Side-chain replacements in a minibinder against a nickel ABC transporter ATP-binding protein

The target was a bacterial nickel ABC transporter ATP-binding protein.

Target sequence: MSLIGKNLSFGYNKKNLLFKNVNICINSNDILGLQGFSGSGKTTLGKVLAGYLDSFSGKVEVDGKVYSQKTAGFHPVQIIHQHPEKSINPRWKMKEILQEADIDKEETMDIFQIREEWLERWPTELSGGELQRFCIARAFDKRTHYIIADEITTMLDGITQAELWKKIITLCKLRNIGLIIISHEQSLLEKLCDKIIDFELLK

Starting binder sequence: HTEEERDREEEREGARRIVAMMRRLMALALRVPRQRGWELLTDLRELVDRFLPEAEDAEIARAFREARREIERAMAAVEAR

Structure prediction before any mutation:
């Protein structure tokens, strides 16, 4: 079981390529670090793998199935965005984020320390770290096979960050979920990942 | 100057591919649950905002501005659901 990107390219012309002919593979239950500079195209690659963008060329295969924009069902590759406050509609209550996901709500909220009272709050009433816990929780939908975590802990203190990563990795291992961690922090990736790829060498 | 014409047309063709991709993703965003649709459209808006300042060709810049307006209309439709 694997997530495979084959010869992926993205950009609107040869002069504005974010990446060209990228090959990437992660097996289920693996933890892969993707290291690179902010703005290097790592986030765009993650979005292509998760079906939020199409590559210009190449293809994405998830457990042997090619995914395309014509597939409107649940996508087994889930991305957790770096800035939840930019992606979440501020006019919808926090419960909207979880109600679309097929999760054991009580268990998942307990694991990621989401208080029940937060469900009725607006995004502007929560910290970035609290918002991110919701986005992490929904990524653990029962149908998820791979998670792409795009610089998700930059707003947290070191102790809280370590505790959160322990929970994420433990749950990924338990459910046989492949995890890609996108970060510019080499020391973080070295602590968490089975393998680290430098995005500059990849693109 | 013939090489410059080929380069310019290649750039326009690439931009047309991106806009076509954006339109397909806008259609998808309207068919998925509204929180997911909103995030997909937000990502598209950020993408076009990344490309638009770098578009020196007037035709390309116009195409990206039109796509941006379409994205905003799709976002309003998702929000109204």
């Amino acid at each position: 079981m694997s997530l495979i990107g084959k010869n992926l390219s993205f950009g609107y012309n040869k002069k504005n390529l974010l990446f060209k002919n990228v090959n990437i593979c992660i097996n289920s239950n693996d933890i892969l670090g993707l290291q690179g500079f902010s703005g290097s195209g790592k986030t765009t690659l993650g979005k292509v793998l998760a079906g939020y963008l199409d590559s210009f060329s190449g293809k994405v295969e998830v457990d042997g199935k090619v995914y395309s924009q014509k597939t409107a069902g649940f996508h087994p590759v889930q991305i957790i965005h770096q800035h939840p406050e930019k992606s979440i509609n501020p006019r919808w209550k926090m419960k909207e984020i979880l109600q679309e996901a097929d999760i054991d709500k009580e268990e998942t909220m307990d694991i990621f320390q989401i208080r029940e009272e937060w469900l009725e709050r607006w995004p502007t009433e929560l910290s970035g770290g609290e918002l991110q816990r919701f986005c992490i929780a929904r990524a653990f939908d029962k149908r998820t096979h791979y998670i792409i975590a795009d610089e998700i802990t930059t707003m947290l203190d070191g102790i809280t960050q370590a505790e959160l990563w322990k929970k994420i990795i433990t749950l990924c291992k338990l459910r046989n979920i492949g995890l890609i961690i996108i970060s510019h922090e080499q020391s973080l990736l070295e602590k968490l990942c089975d393998k680290i790829i430098d995005f500059e060498l990849l693109k | 100057h013939t090489e410059e014409e080929r380069d310019r047309e290649e750039e326009r063709e690439g931009a047309r591919r991106i806009v076509a991709m954006m339109r397909r993703l806008m259609a998808l965003a309207l068919r998925v649950p509204r929180q997911r649709g909103w995030e997909l459209l937000t990502d598209l808006r950020e993408l076009v905002d990344r490309f638009l300042p770098e578009a020196e060709d007037a035709e390309i810049a116009r195409a990206f501005r039109e796509a941006r307006r379409e994205i905003e209309r799709a976002m309003a439709a998702v929000e109204a659901r």

All structures and binding changes described here were predicted by computation, and none was confirmed by measurement.

The first trial made the replacement E54M in the starting binder, and the predicted effect was favorable for binding. In the binder's second helix, Glu54 had formed a backbone hydrogen bond with the target's Tyr12. Met54 instead packed against Tyr12 and Asn16 of the target, which suggested that a flexible, uncharged side chain suited this loop better than a carboxylate. The variant became the current lead.

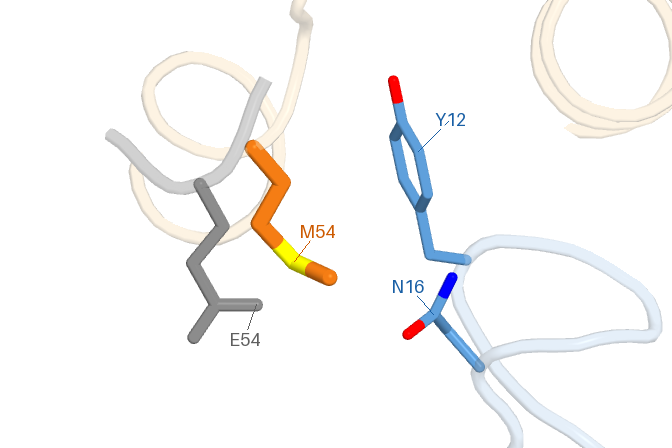
E54M beside target Tyr12 and Asn16, with the old side chain in gray, the new one in orange and the target's residues in blue. Only one of the repeated predictions is pictured each time, with dashes for its possible hydrogen bonds; some don't hold up in repeat predictions, and the text doesn't count them.

Trial 2 tested V78F, and this variant was predicted to bind the target about as well as the current lead. Valine and phenylalanine at this third-helix position both rested against the target's Trp92, so the larger ring found no new partner. The binder gained contacts elsewhere, but its Glu79 lost a hydrogen bond to target Asn89. Val78 was retained.

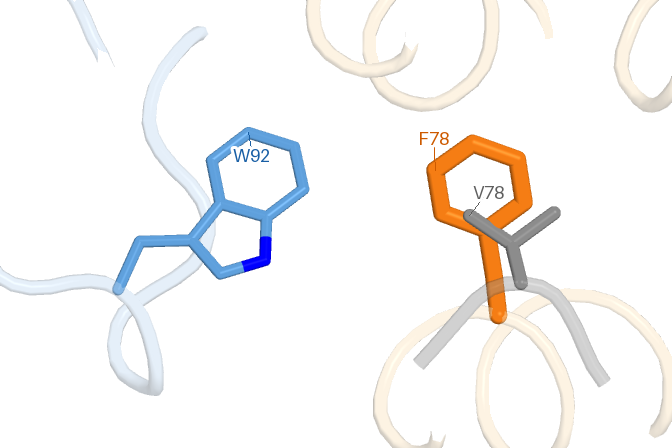
V78F next to the target's Trp92.

In trial 3, R24A seemed to leave the predicted affinity intact. Arg24, in the binder's first helix, had formed a salt bridge with target Asp54, whereas alanine simply touched target Gln69. The ion pair apparently contributed little, as often happens when water competes for both charges. The current lead was unchanged.

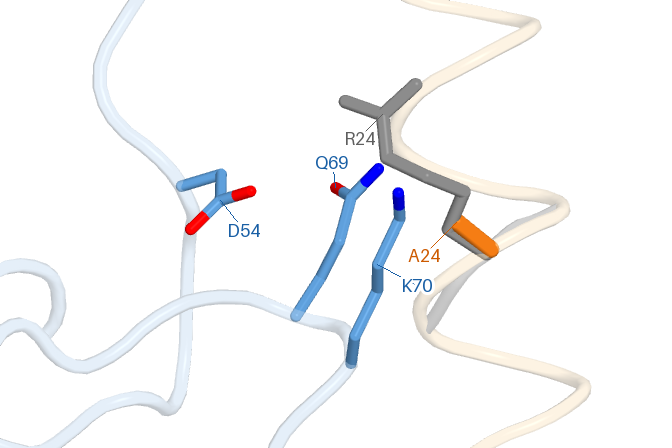
R24A with target residues Asp54, Gln69 and Lys70.

With E10Y and E79F together in trial 4, the modelled complex was likely far looser than with the current lead. In the binder's first helix, Tyr10 packed against target Lys14, which Glu10 had only grazed. In the third helix, Phe79 lay against target Pro90 and Arg91, giving up the glutamate's hydrogen bond to Asn89 and salt bridge with Arg91. The binder's Glu11 also lost its hold on target Tyr12. Losing polar contacts was a plausible cause, but this trial alone could not divide the blame. Neither replacement was kept.

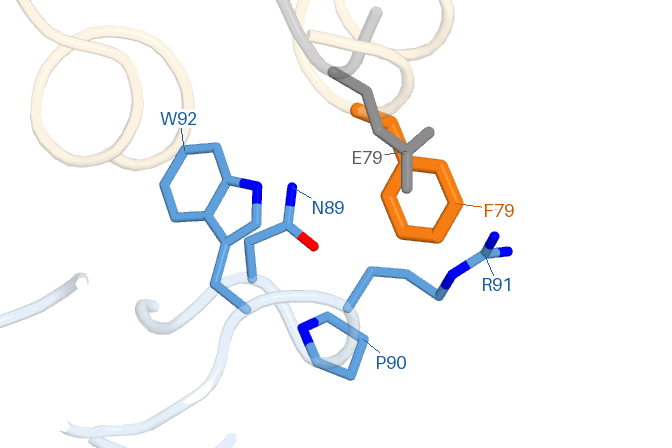
E79F beside target Asn89, Pro90, Arg91 and Trp92.

Trial 5 examined D43T, and the computed verdict was beneficial. Asp43, midway along the binder's second helix, had formed a salt bridge with target Lys47. Threonine gave up the charge but still packed against that lysine and also reached target Leu53, as did the binder's Met21. Threonine carries both a methyl and a hydroxyl group, which may have suited a site bordered by a leucine and a lysine. D43T joined E54M in the current lead.

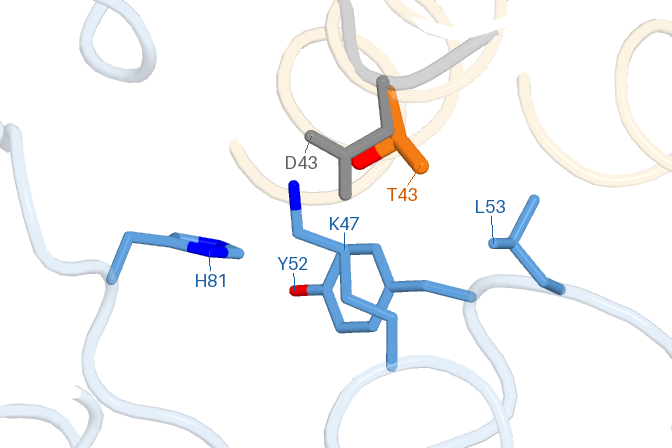
D43T among target Lys47, Tyr52, Leu53 and His81.

Trial 6 combined R34Y with E79L, and the predicted effect was strongly unfavorable for binding. In the binder's second helix, Tyr34 stayed against target Trp92 and hydrogen-bonded to Asn89, but the arginine's salt bridge with target Glu96 was gone. Binder Leu79 touched target Pro90 and Arg91 without the glutamate's polar bonds to Asn89 and Arg91. Either loss of charge could have mattered, and the pair was dropped.

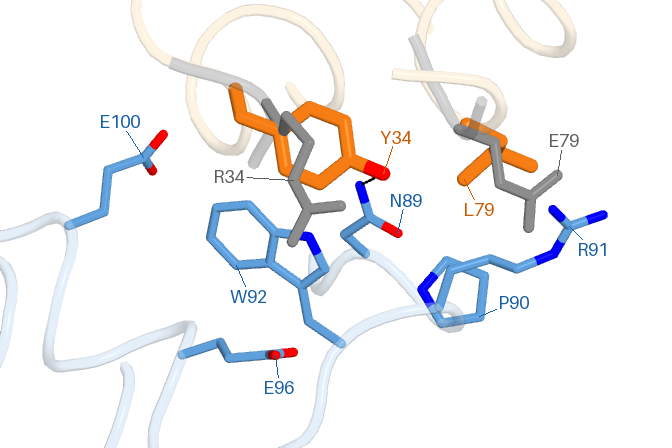
R34Y and E79L with target Asn89, Pro90, Arg91, Trp92, Glu96 and Glu100.

Trial 7 took E79F by itself, and the variant was predicted to bind much worse than the current lead. The binder's Phe79 packed against target Pro90 and Arg91 and made a backbone hydrogen bond with the latter, but the salt bridge with Arg91 and the hydrogen bond to Asn89 again disappeared. This replacement was therefore enough to cause a large loss. All three variants with a hydrophobic residue here had fared badly, suggesting that this target loop needed a polar, probably acidic, partner. Glu79 stayed.

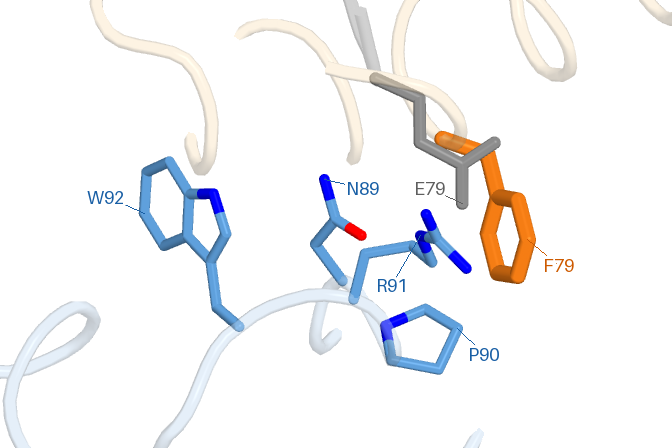
E79F against the target segment from Asn89 to Trp92.

In trial 8, G14N and I60T together appeared to preserve the computed affinity. Asn14, in the binder's first helix, packed against target Asn13, which glycine had scarcely reached. In the third helix, both isoleucine and threonine at position 60 only brushed target Tyr12. Such marginal contacts were consistent with an unchanged result, and neither replacement was carried forward.

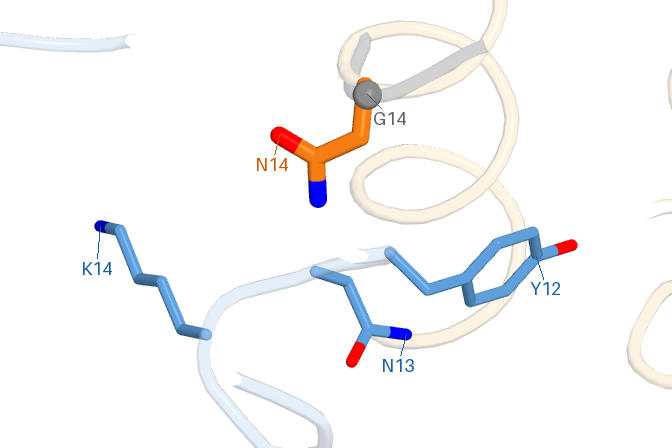
G14N near target Tyr12, Asn13 and Lys14.

Trial 9 paired L25K with L40F, and the modelled complex was likely tighter than with the current lead. Leu25, in the binder's first helix, had rested against target Leu53 and Gln69. Lysine packed along target Tyr52 and Leu53, donated a hydrogen bond to the backbone of Gly51 and formed a salt bridge with Asp54. It could do both jobs because its charged tip sits on a long hydrocarbon stem. In the second helix, Phe40 met target Tyr52 just as leucine had, while binder Thr43 gained a hydrogen bond to target Lys47. The lysine's contacts offered a possible explanation, but neither replacement was tested alone. Both entered the current lead.

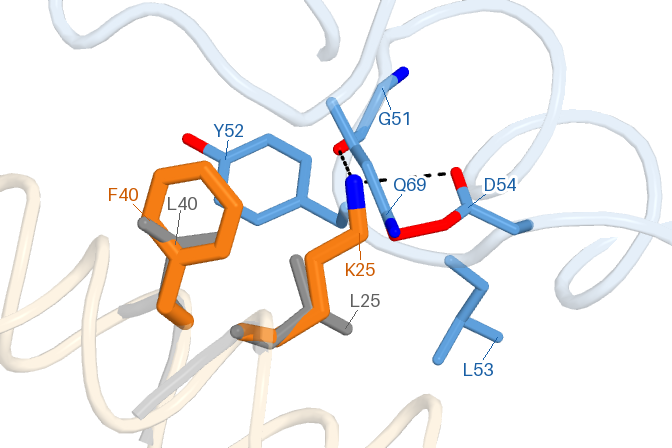
L25K and L40F with target Gly51, Tyr52, Leu53, Asp54 and Gln69.

For I18A in trial 10, the computed verdict was inconsequential. Ile18, in the binder's first helix, had packed against target Phe10 and Tyr12, while alanine kept only a glancing contact with Tyr12. Binder Phe51 also parted from Phe10. The contacts did not explain why this lost packing cost so little. Ile18 was retained.

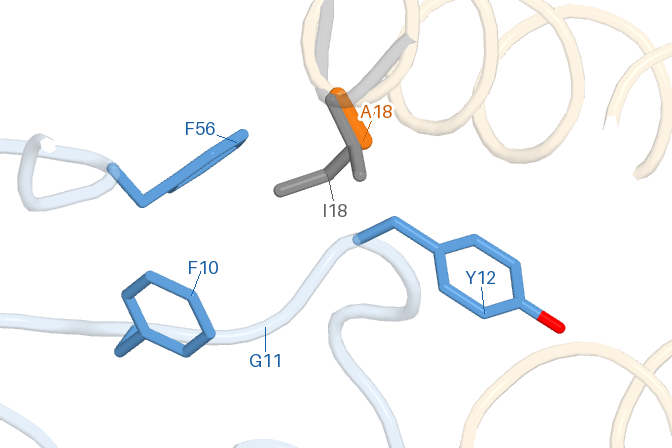
I18A facing target Phe10, Gly11, Tyr12 and Phe56.

Trial 11 introduced F40I and I60V, and the predicted effect was neutral for binding. Binder Ile40 kept the phenylalanine's contact with target Tyr52, while the shorter Val60 largely withdrew from target Tyr12. Leucine, phenylalanine and isoleucine had now all met Tyr52 from position 40, so an aromatic ring seemed unnecessary there. The current lead stood.

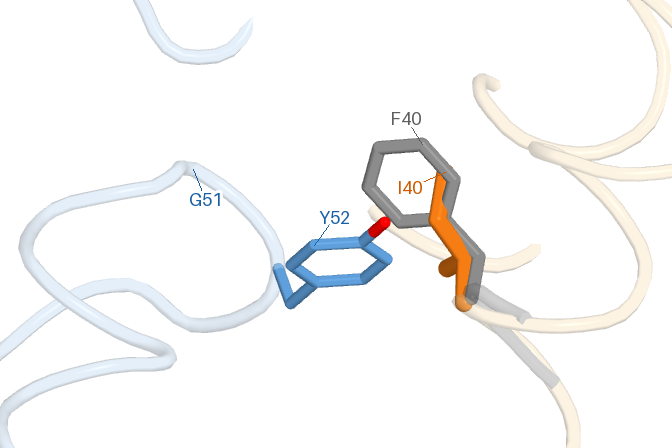
F40I beside target Gly51 and Tyr52.

The I18Y variant of trial 12 was expected to bind about the same as the current lead. Binder Tyr18 kept the contact with target Tyr12 and exchanged Phe10 for Asp54, hydrogen-bonding to that residue's backbone. Nearby, binder Met21 lost its packing against target Phe10 and Leu53, so gains and losses may have cancelled. Position 18 had now tolerated both a smaller and a larger residue, and it remained isoleucine.

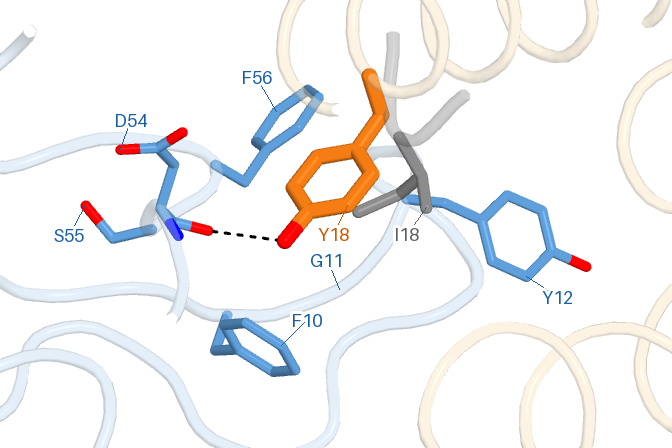
I18Y with target Phe10, Tyr12, Asp54 and Phe56.

In trial 13, R50M seemed to leave the predicted affinity where it was. Arg50, in the binder's second helix, had leaned on target Leu18 and hydrogen-bonded to the backbone of target Gly39. Methionine preserved only the packing, which suggested that the charge and the hydrogen bond added little. It was not adopted.

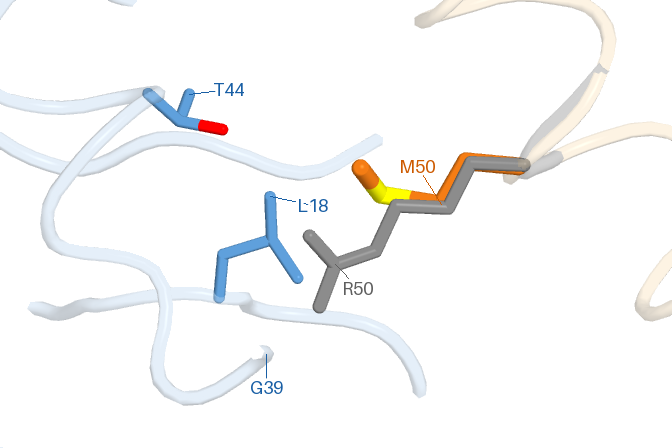
R50M near target Leu18, Gly39 and Thr44.

With P33K in trial 14, the modelled complex was likely no tighter or looser than with the current lead. This position lay in the loop before the binder's second helix, where both proline and lysine touched target Glu100. No salt bridge appeared, a reminder that neighboring opposite charges do not always pair. Pro33 stayed.

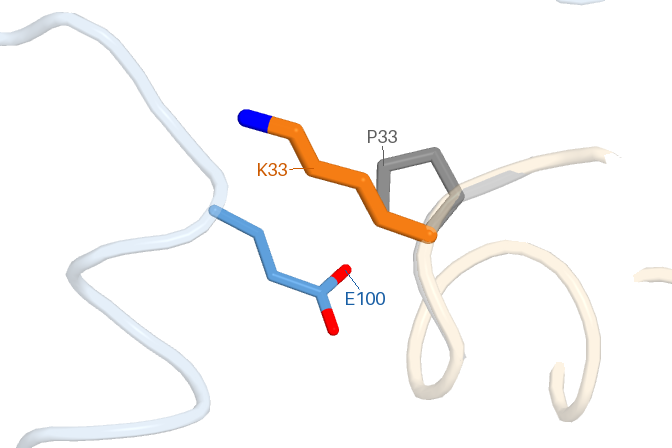
P33K next to the target's Glu100.

Trial 15 examined A55V, which was computed to be inconsequential. From the loop after the binder's second helix, valine packed against target Tyr12, which alanine had hardly reached. Other binder side chains already contacted that ring, perhaps leaving little to gain. The replacement was set aside.

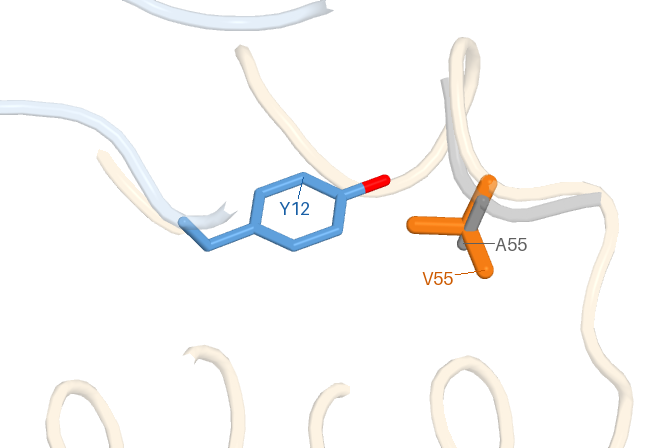
A55V next to the target's Tyr12.

Trial 16 made the replacement Q35Y, with a neutral predicted effect on binding. Early in the binder's second helix, Gln35 had hydrogen-bonded to the backbone of target Ser87 and Asn89, made a backbone hydrogen bond with Glu100, and packed among Ile88, Trp92 and Ile97. Tyrosine traded these for a hydrogen bond to target Gln78 and packing against Arg138. New contacts from binder Arg31 and Pro33 to target Gly73 may have helped compensate. Gln35 was retained.

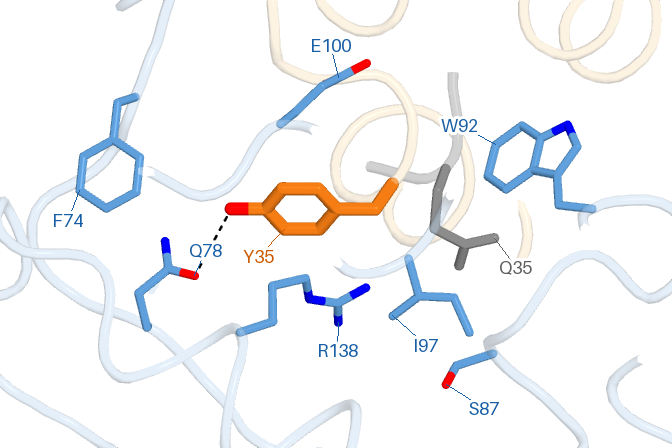
Q35Y among target Gln78, Ser87, Trp92, Ile97, Glu100 and Arg138.

In trial 17, A15K with L44R seemed to diminish the predicted affinity greatly. Both original binder residues had made only faint contact with the target. In the first helix, Lys15 now packed against target Tyr12 and Asn13, and in the second, Arg44 hydrogen-bonded to target Gln69 and the backbone of Tyr52. However, binder Lys25 lost its packing against Tyr52 and Leu53, and binder Met21 parted from target Asp54. A bulky cation may have crowded or repelled Lys25, although the two replacements were not separated. Neither was kept.

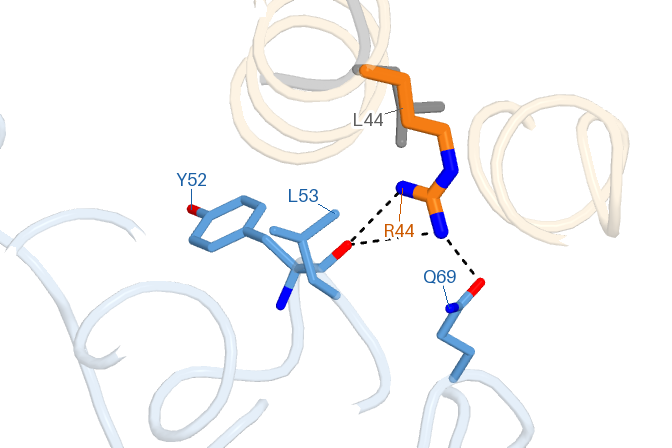
L44R with target Tyr52, Leu53 and Gln69.

The best design overall was thus the lead from trial 9, carrying L25K, L40F, D43T and E54M. It was predicted to bind far better than the starting binder, and its interface was modelled with confidence.

Final binder sequence: HTEEERDREEEREGARRIVAMMRRKMALALRVPRQRGWEFLTTLRELVDRFLPMAEDAEIARAFREARREIERAMAAVEAR

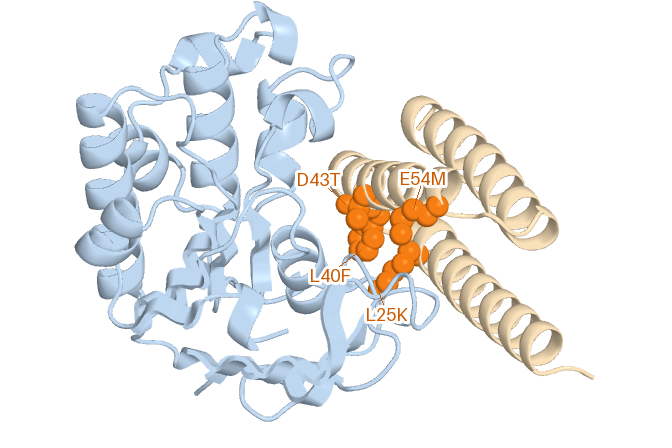
The whole final complex, with the target in pale blue, the binder in pale orange and the side chains that differ from the start as orange spheres.

Taken together, the predictions favored a binder that covered the target's Lys47 and its Gly51 to Asp54 loop with side chains offering both packing and polar bonds. That meant threonine rather than aspartate at binder position 43, and lysine at 25 together with a hydrophobic residue at 40. Near the target's Tyr12 and Asn16, they favored methionine over glutamate at 54. At 79 they favored keeping glutamate, facing the target's Asn89 and Arg91.

Much of the remaining modelled interface rested on binder residues that were never varied, so their individual importance was untested. These included Trp38 against target Trp92, Glu39 paired with target Arg138, and the hydrophobic Met21, Leu47, Phe51 and Phe64 around target Phe10 and Tyr12. Binder positions 14, 18, 24, 33, 35, 50, 55, 60 and 78 accepted the replacements tried without benefit. The predictions argued most clearly against a hydrophobic residue at 79 and, with less certainty about the cause, against placing long cations at 15 and 44 together.